The target is the bacterial RNA polymerase sigma factor SigV: MIMNVYLVYQKYNKDFVSFAKSITYNEDRAVDLVQDTYVAALEREEIFANMNEYQIKGWFFTTIKNKNIDNIRKQAKLTYLENDEIFEGYGDFEESAVIRILLEKLPPNNRRVLLLKYKMSLNSSEIGKILGISPSTVRSRLSASLKILKNRLWEE

The starting design is a helical minibinder of 68 residues: MTEKESLRDFLQMADSGVASFRRRAERSDDPEEIAGSRASANFLAGIAADVREQFPPLVAEIDREEAQ

The predicted pose of the binder on its target:
Amino acid sequence: MIMNVYLVYQKYNKDFVSFAKSITYNEDRAVDLVQDTYVAALEREEIFANMNEYQIKGWFFTTIKNKNIDNIRKQAKLTYLENDEIFEGYGDFEESAVIRILLEKLPPNNRRVLLLKYKMSLNSSEIGKILGISPSTVRSRLSASLKILKNRLWEE
Amino acid sequence: MTEKESLRDFLQMADSGVASFRRRAERSDDPEEIAGSRASANFLAGIAADVREQFPPLVAEIDREEAQ
Repeated sequence: MIMNVYLVYQKYNKDFVSFAKSITYNEDRAVDLVQDTYVAALEREEIFANMNEYQIKGWFFTTIKNKNIDNIRKQAKLTYLENDEIFEGYGDFEESAVIRILLEKLPPNNRRVLLLKYKMSLNSSEIGKILGISPSTVRSRLSASLKILKNRLWEE
Repeated sequence: MTEKESLRDFLQMADSGVASFRRRAERSDDPEEIAGSRASANFLAGIAADVREQFPPLVAEIDREEAQ
């Protein structure tokens, strides 16, 4: 039982870390997510009794993604009450005039949806859970944001 | 400026920016710069892809004109 989880963790560790890096853009946080996922697996090892190697691997990827979403939600909760702009700094990416101009064209609520979608690679359901709004509202804000960017980029 | 002209300008800027960030990531030996440049490229490419999907008739006109 525990050996199967350990073997999957050992065999696919590099893949898990690489995936975690792709969604956190931060090596230390990626390693922590993968380690937290392994700890979670050990706490619930009985659920893997009837899983094959590939089902366990899938559980790891899903759990890594879900733990990252939970971290973003906790951070948004802590900073949303104080300042919407703090959430926009979650994760680092190479700053440029182009990205700054794009973000400055958007109202704050639209900017948050854009960042969660394209910086954090979340879908509308995941974004809705973080922001406390429906997936339909997320899609509507995203559509409106793209229209704003298309129409207003060079007007200033 | 027409809606089509604005879209063309946006897509040209986005495509150029994506290429620039990807080149920076490819030439860098700094892990933070590589990760940041890839994140920036993915961000801009994702926006551009979804803009293309949201305005198909305008994109089709632009693509036809660029092929001439």

The site is a largely helical surface of the target, where hydrophobic residues such as V98, I99, L114, L146 and L153 lie beside Y118, K150 and an acidic stretch around E94. The binder meets it mainly with its first two helices. All structures and outcomes here are computed, so experiments might show different effects on binding. Each candidate is compared with the parent sequence, the best design up to that point.

The first candidate, F43M/I47Q, is inferior by the score. In binder helix 2, F43 lies against target I99, L114, L115, Y118 and K119, and I47 against L114 and Y118. After substitution the binder adopts another pose, near target L42. Losing an aromatic ring and adding a polar amide probably spoils the fit to the original hydrophobic patch.

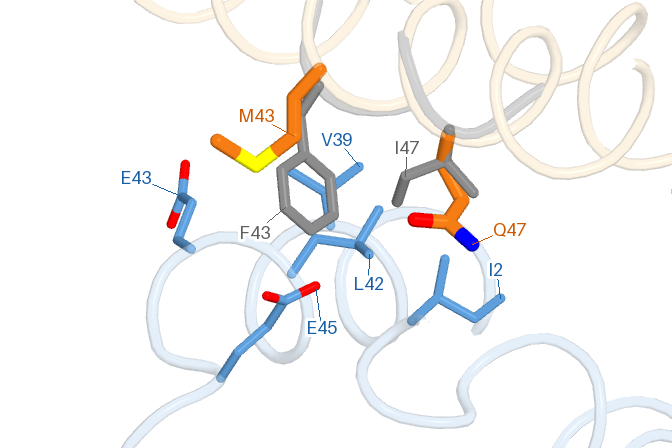
F43M/I47Q near target L42 and E43, with the old binder overlaid on the new pose, old side chains gray, new ones orange and target residues blue. The close-ups each come from a single predicted structure, whose polar contacts are dashed; only those that persist from model to model count as bonds in the text.

E33Y/I47M is far inferior. Tyrosine removes a like-charge approach to target E94 but finds no stable partner. Methionine keeps the neighbors of I47 and adds target L146, while binder F21 and R24 lose E94. Branched isoleucine may fit better than a flexible chain, although the two substitutions cannot be separated.

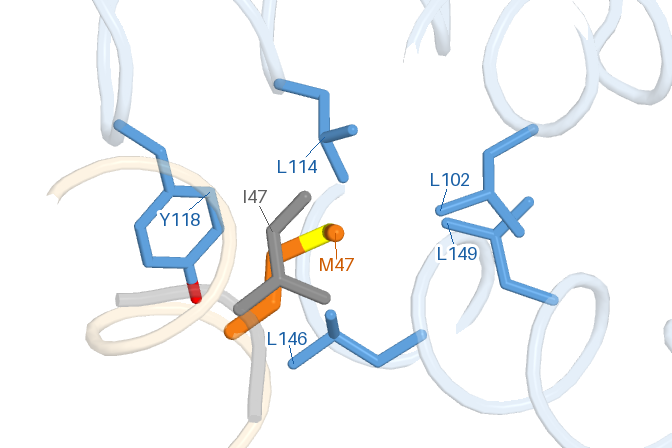
I47M with target L114, Y118 and L146.

By the score, S37N/A39W is inferior. In helix 2, N37 loses serine's marginal contact with target E94, while W39 reaches beyond target Y25 to Y90 and F93. Elsewhere, binder F10 loses target L102, and F21 and R24 lose E94, so the large ring may gain its contacts at the expense of others.

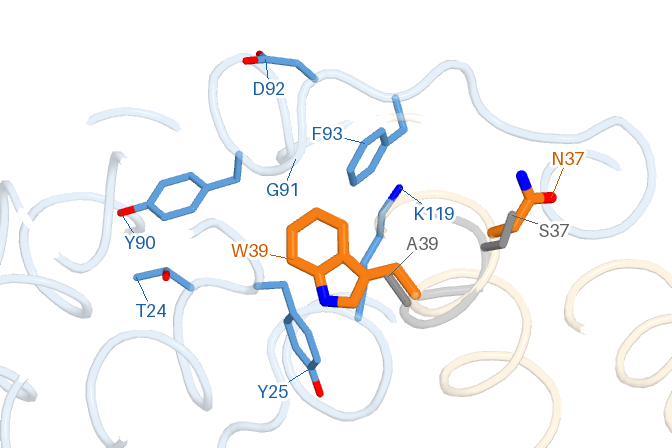
S37N/A39W with target Y25, Y90 and F93.

F10L/M13L proves superior and becomes the parent sequence. In helix 1, L10 keeps target L149 and L153 and exchanges L102 for K150, while L13 keeps V98 but loses L153. Binder S6 gains a hydrogen bond to the backbone of target K150, and binder F43 and F55 reach L103 and L146, respectively. The compact leucines plausibly let the helices settle better.

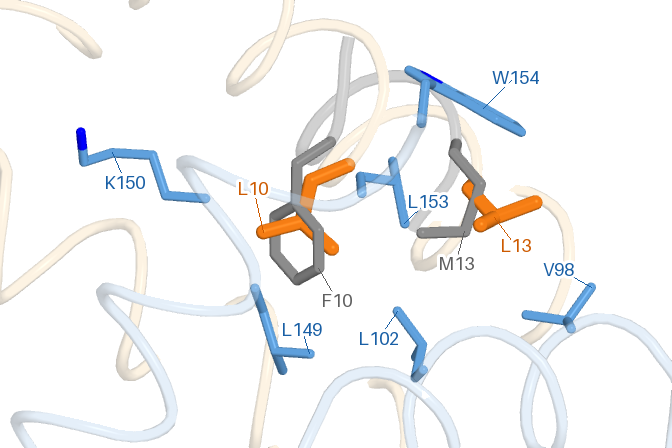
F10L/M13L with target V98, L149, K150 and L153.

P31H/E33K leaves the score essentially unchanged and is not kept. H31 only grazes target E27, and K33 grazes E94 as the glutamate did. Even a charge reversal seems to matter little at this edge of helix 2.

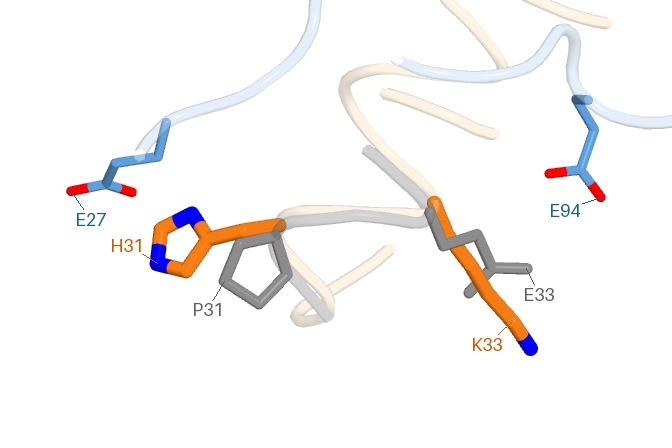
P31H/E33K with target E27 and E94.

E32D/R38W is also level with the parent sequence, which stays. D32 sits near the like charge of target E27, and W38 loses arginine's faint contact with target Y25. Neither side chain finds a useful partner.

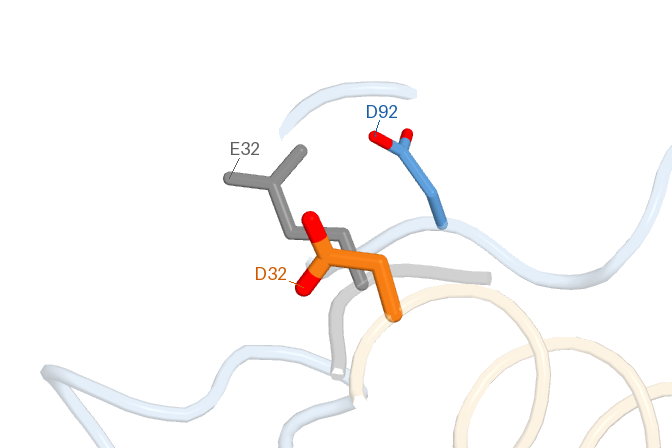
E32D with target D92.

F21L/Q54R scores as inferior. Binder F21 rests against target E94, S96 and I99, whereas the smaller leucine only skims E94 and S96. At the end of helix 2, R54 keeps a hydrogen bond to target S143 but lacks glutamine's bond to that residue's backbone. Binder V51 and F55 also lose target L146, so either end of the interface could be responsible.

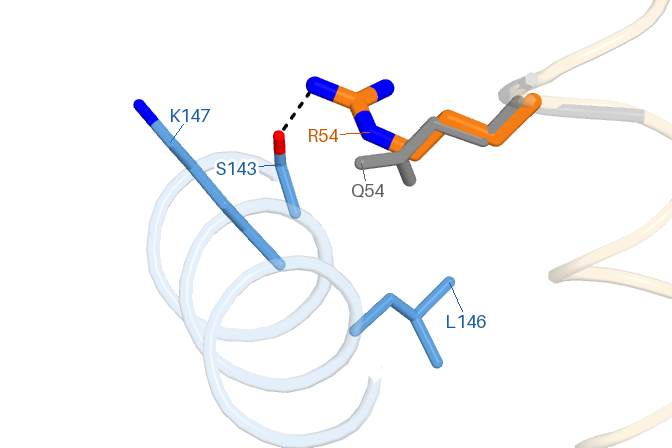
Q54R with target S143, L146 and K147.

S6K/G17N is superior by the score and is carried forward. K6 trades serine's hydrogen bond for side-chain contact with target K150, presumably through its hydrocarbon stem, since both tips are positive. N17 reaches target V98, where glycine had no steady contact. The added surface along helix 1 may outweigh both the lost bond and binder F55's loss of target L146.

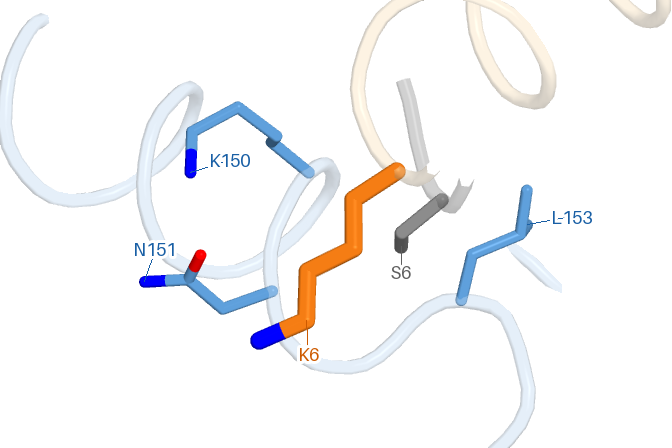
S6K with target K150, N151 and L153.

With N17L/I47L, the design is far inferior. L17 still meets target V98, but L47 loses L114 while retaining Y118 and L149. Binder L10 also loses target L149, and F21 and R24 lose E94. Leucine branches farther from the backbone than isoleucine, so shape may matter at 47 as much as hydrophobicity, though N17L could contribute.

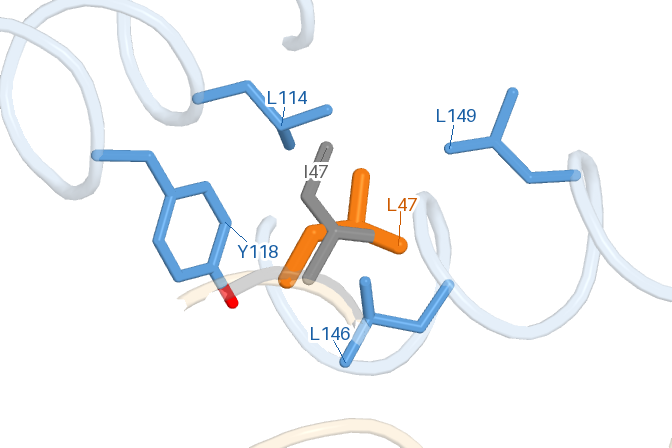
I47L with target L114, Y118 and L149.

M1F/L44F is inferior. F1 meets target W154 as methionine did, and F44 adds target V98 to its contact with I99. However, binder L13, N17 and F43 lose target L153, V98 and K119, respectively, suggesting that a ring at 44 displaces its neighbors.

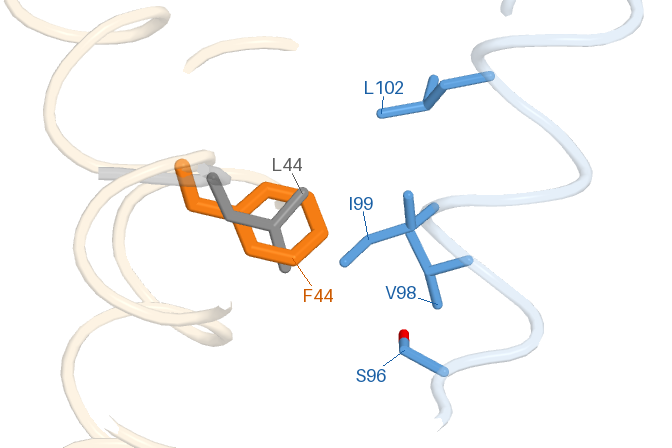
L44F with target V98, I99 and L102.

S40F/I62V makes no appreciable difference to the score and is set aside. F40 gives up serine's hydrogen bond to the backbone of target E94 and spreads over D92, F93, S96 and I99. Position 62, in helix 3, stays clear of the target. There seems to be room at 40, with new packing perhaps just offsetting what is lost.

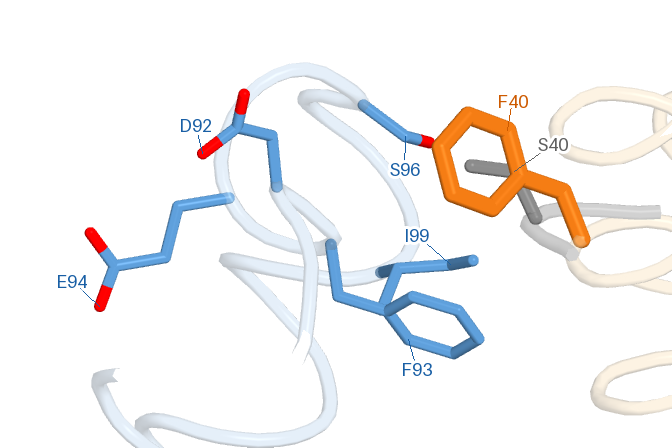
S40F with target D92, F93, S96 and I99.

E3Y/E33D comes out far inferior, and the complex can no longer be placed reliably. Tyrosine cannot form the salt bridge between binder E3 and target K150, while aspartate preserves the negative charge at 33, which lay near target E94. The missing salt bridge is a plausible cause, but an uncertain structure cannot confirm it.

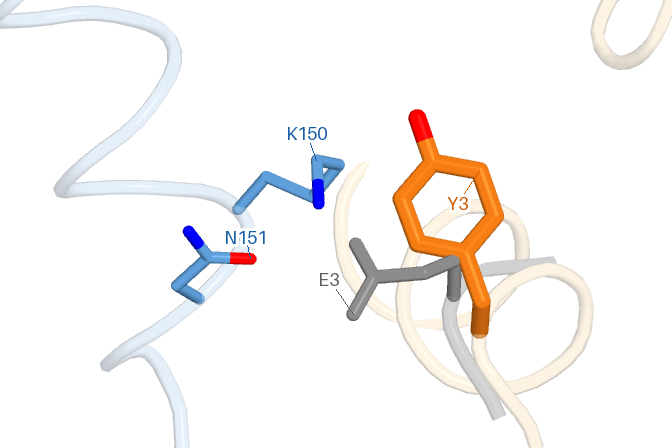
E3Y with target K150 and N151, the variant overlaid on the earlier design's pose.

For L7I/L44Y, the result is far inferior by the score. I7 retains target K150, and Y44 keeps I99 while adding a hydrogen bond to S96. Yet binder L10 and L13 both lose target L153, and L13 also loses V98. As with phenylalanine, a ring at 44 may disturb the seating of helix 1.

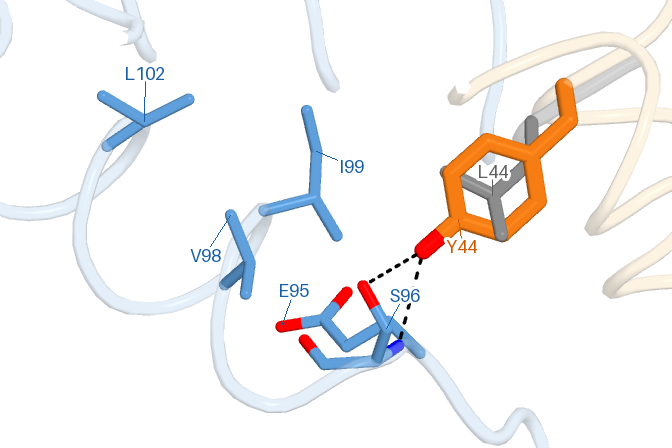
L44Y with target S96, V98 and I99.

D9G/S40R is superior and becomes the parent sequence. G9 gives up aspartate's hydrogen bond and close contact with target W154. In place of serine's bond to target E94, R40 hydrogen-bonds to the backbone of D92 and F93 and lies along F93 and I99. Binder F21 shifts to target V98, and both F21 and R24 leave E94. Arginine's combination of a long stem and a hydrogen-bonding tip probably suits this loop, although its effect is not isolated.

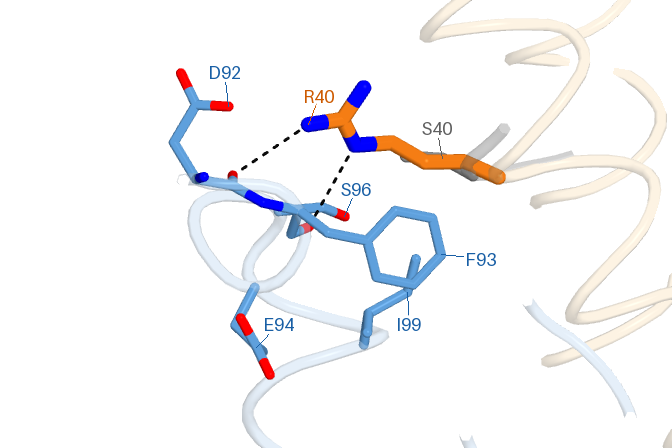
S40R with target D92, F93 and I99.

The score marks L7K/L10F as inferior. K7 leaves target K150 for L153 and a salt bridge with E155, and F10 leaves K150 and L153 while gaining L102 and W154. Binder E3 loses its salt bridge, and K6 also parts from K150. The new contacts apparently do not replace the group around that lysine, which fits the earlier gain with leucine at 10.

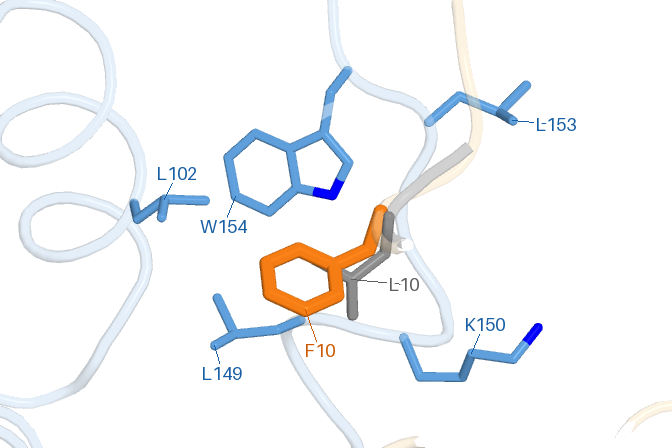
L10F with target L102, L149, K150 and W154.

L44H/F55M is far inferior and yields no dependable binding arrangement. Binder L44 lay loosely near target V98, I99 and L102, and F55, in the loop after helix 2, covered K147 and K150. A polar ring beside hydrophobic residues could be costly, as could removing an aromatic face from the lysine stems.

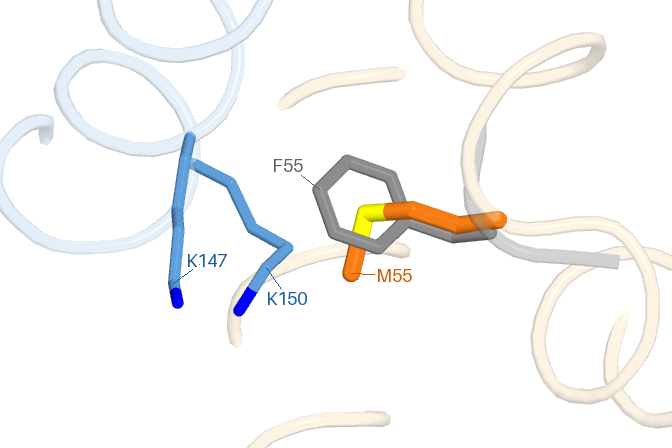
F55M with target K147 and K150, the variant overlaid on the earlier design's pose.

L7A/L13F roughly ties with the parent sequence and is not adopted. A7 still reaches target K150, and F13 adds I101, L102 and W154 to leucine's contacts with V98 and L153. The contacts do not explain why this broader packing brings no gain.

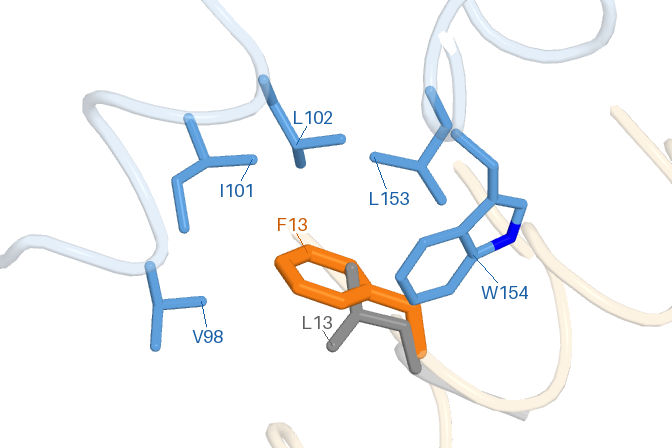
L13F with target V98, I101, L102, L153 and W154.

I47Q/V51F gives a far inferior result. The original helix 2 residues cover target L114, Y118 and L146, but the binder now moves to a pose near target I2 and L42. Both candidates containing Q47 change pose, which suggests that the original patch tolerates a polar amide poorly.

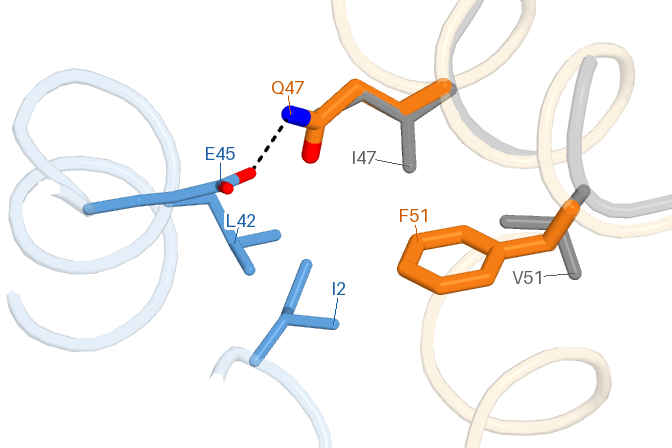
I47Q/V51F near target I2 and L42, with the old binder overlaid on the new pose.

R40K/D50Q is inferior by the score. K40 still lies along target F93 and I99 but makes none of arginine's backbone hydrogen bonds, so positive charge alone may not suffice. Q50 keeps a hydrogen bond to target Y118, but its packing shifts to L146. Binder I47 also loses Y118, and L10 loses target L149 and K150.

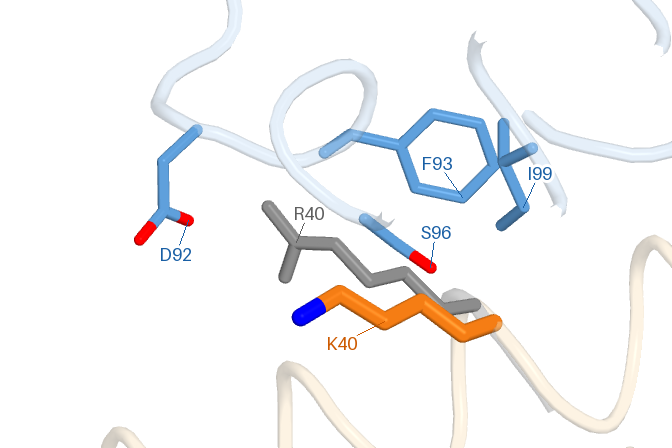
R40K with target D92, F93, S96 and I99.

The best design carries S6K/D9G/F10L/M13L/G17N/S40R. It is far superior to the start by the score, and its interface is predicted with confidence: MTEKEKLRGLLQLADSNVASFRRRAERSDDPEEIAGSRARANFLAGIAADVREQFPPLVAEIDREEAQ

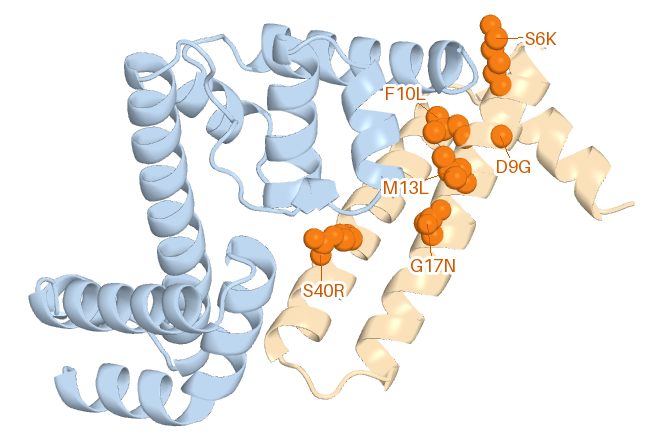
The final complex, with the target pale blue, the binder pale orange and side chains that differ from the start as orange spheres.

Because substitutions come in pairs, preferences at single positions remain inferences. The predictions favor a hydrophobic center on binder helix 2, with aromatic F43 and branched I47 against target L114 and Y118, and V51 against L146. Polar side chains flank it: R40 bonds to the backbone of target D92 and F93, D50 to Y118, and Q54 to S143. On helix 1, they favor leucines at 10 and 13 for target L149, L153 and V98, with N17 and F21 also meeting V98. Target K150 is best served by acidic E3, together with packing from binder K6, L7, L10 and F55.

The predictions argue against rings at binder position 44, against glutamine, methionine or leucine at 47, and against losing the salt bridge from E3. They favor preserving this arrangement over adding bulky side chains whose extra contacts displace existing ones.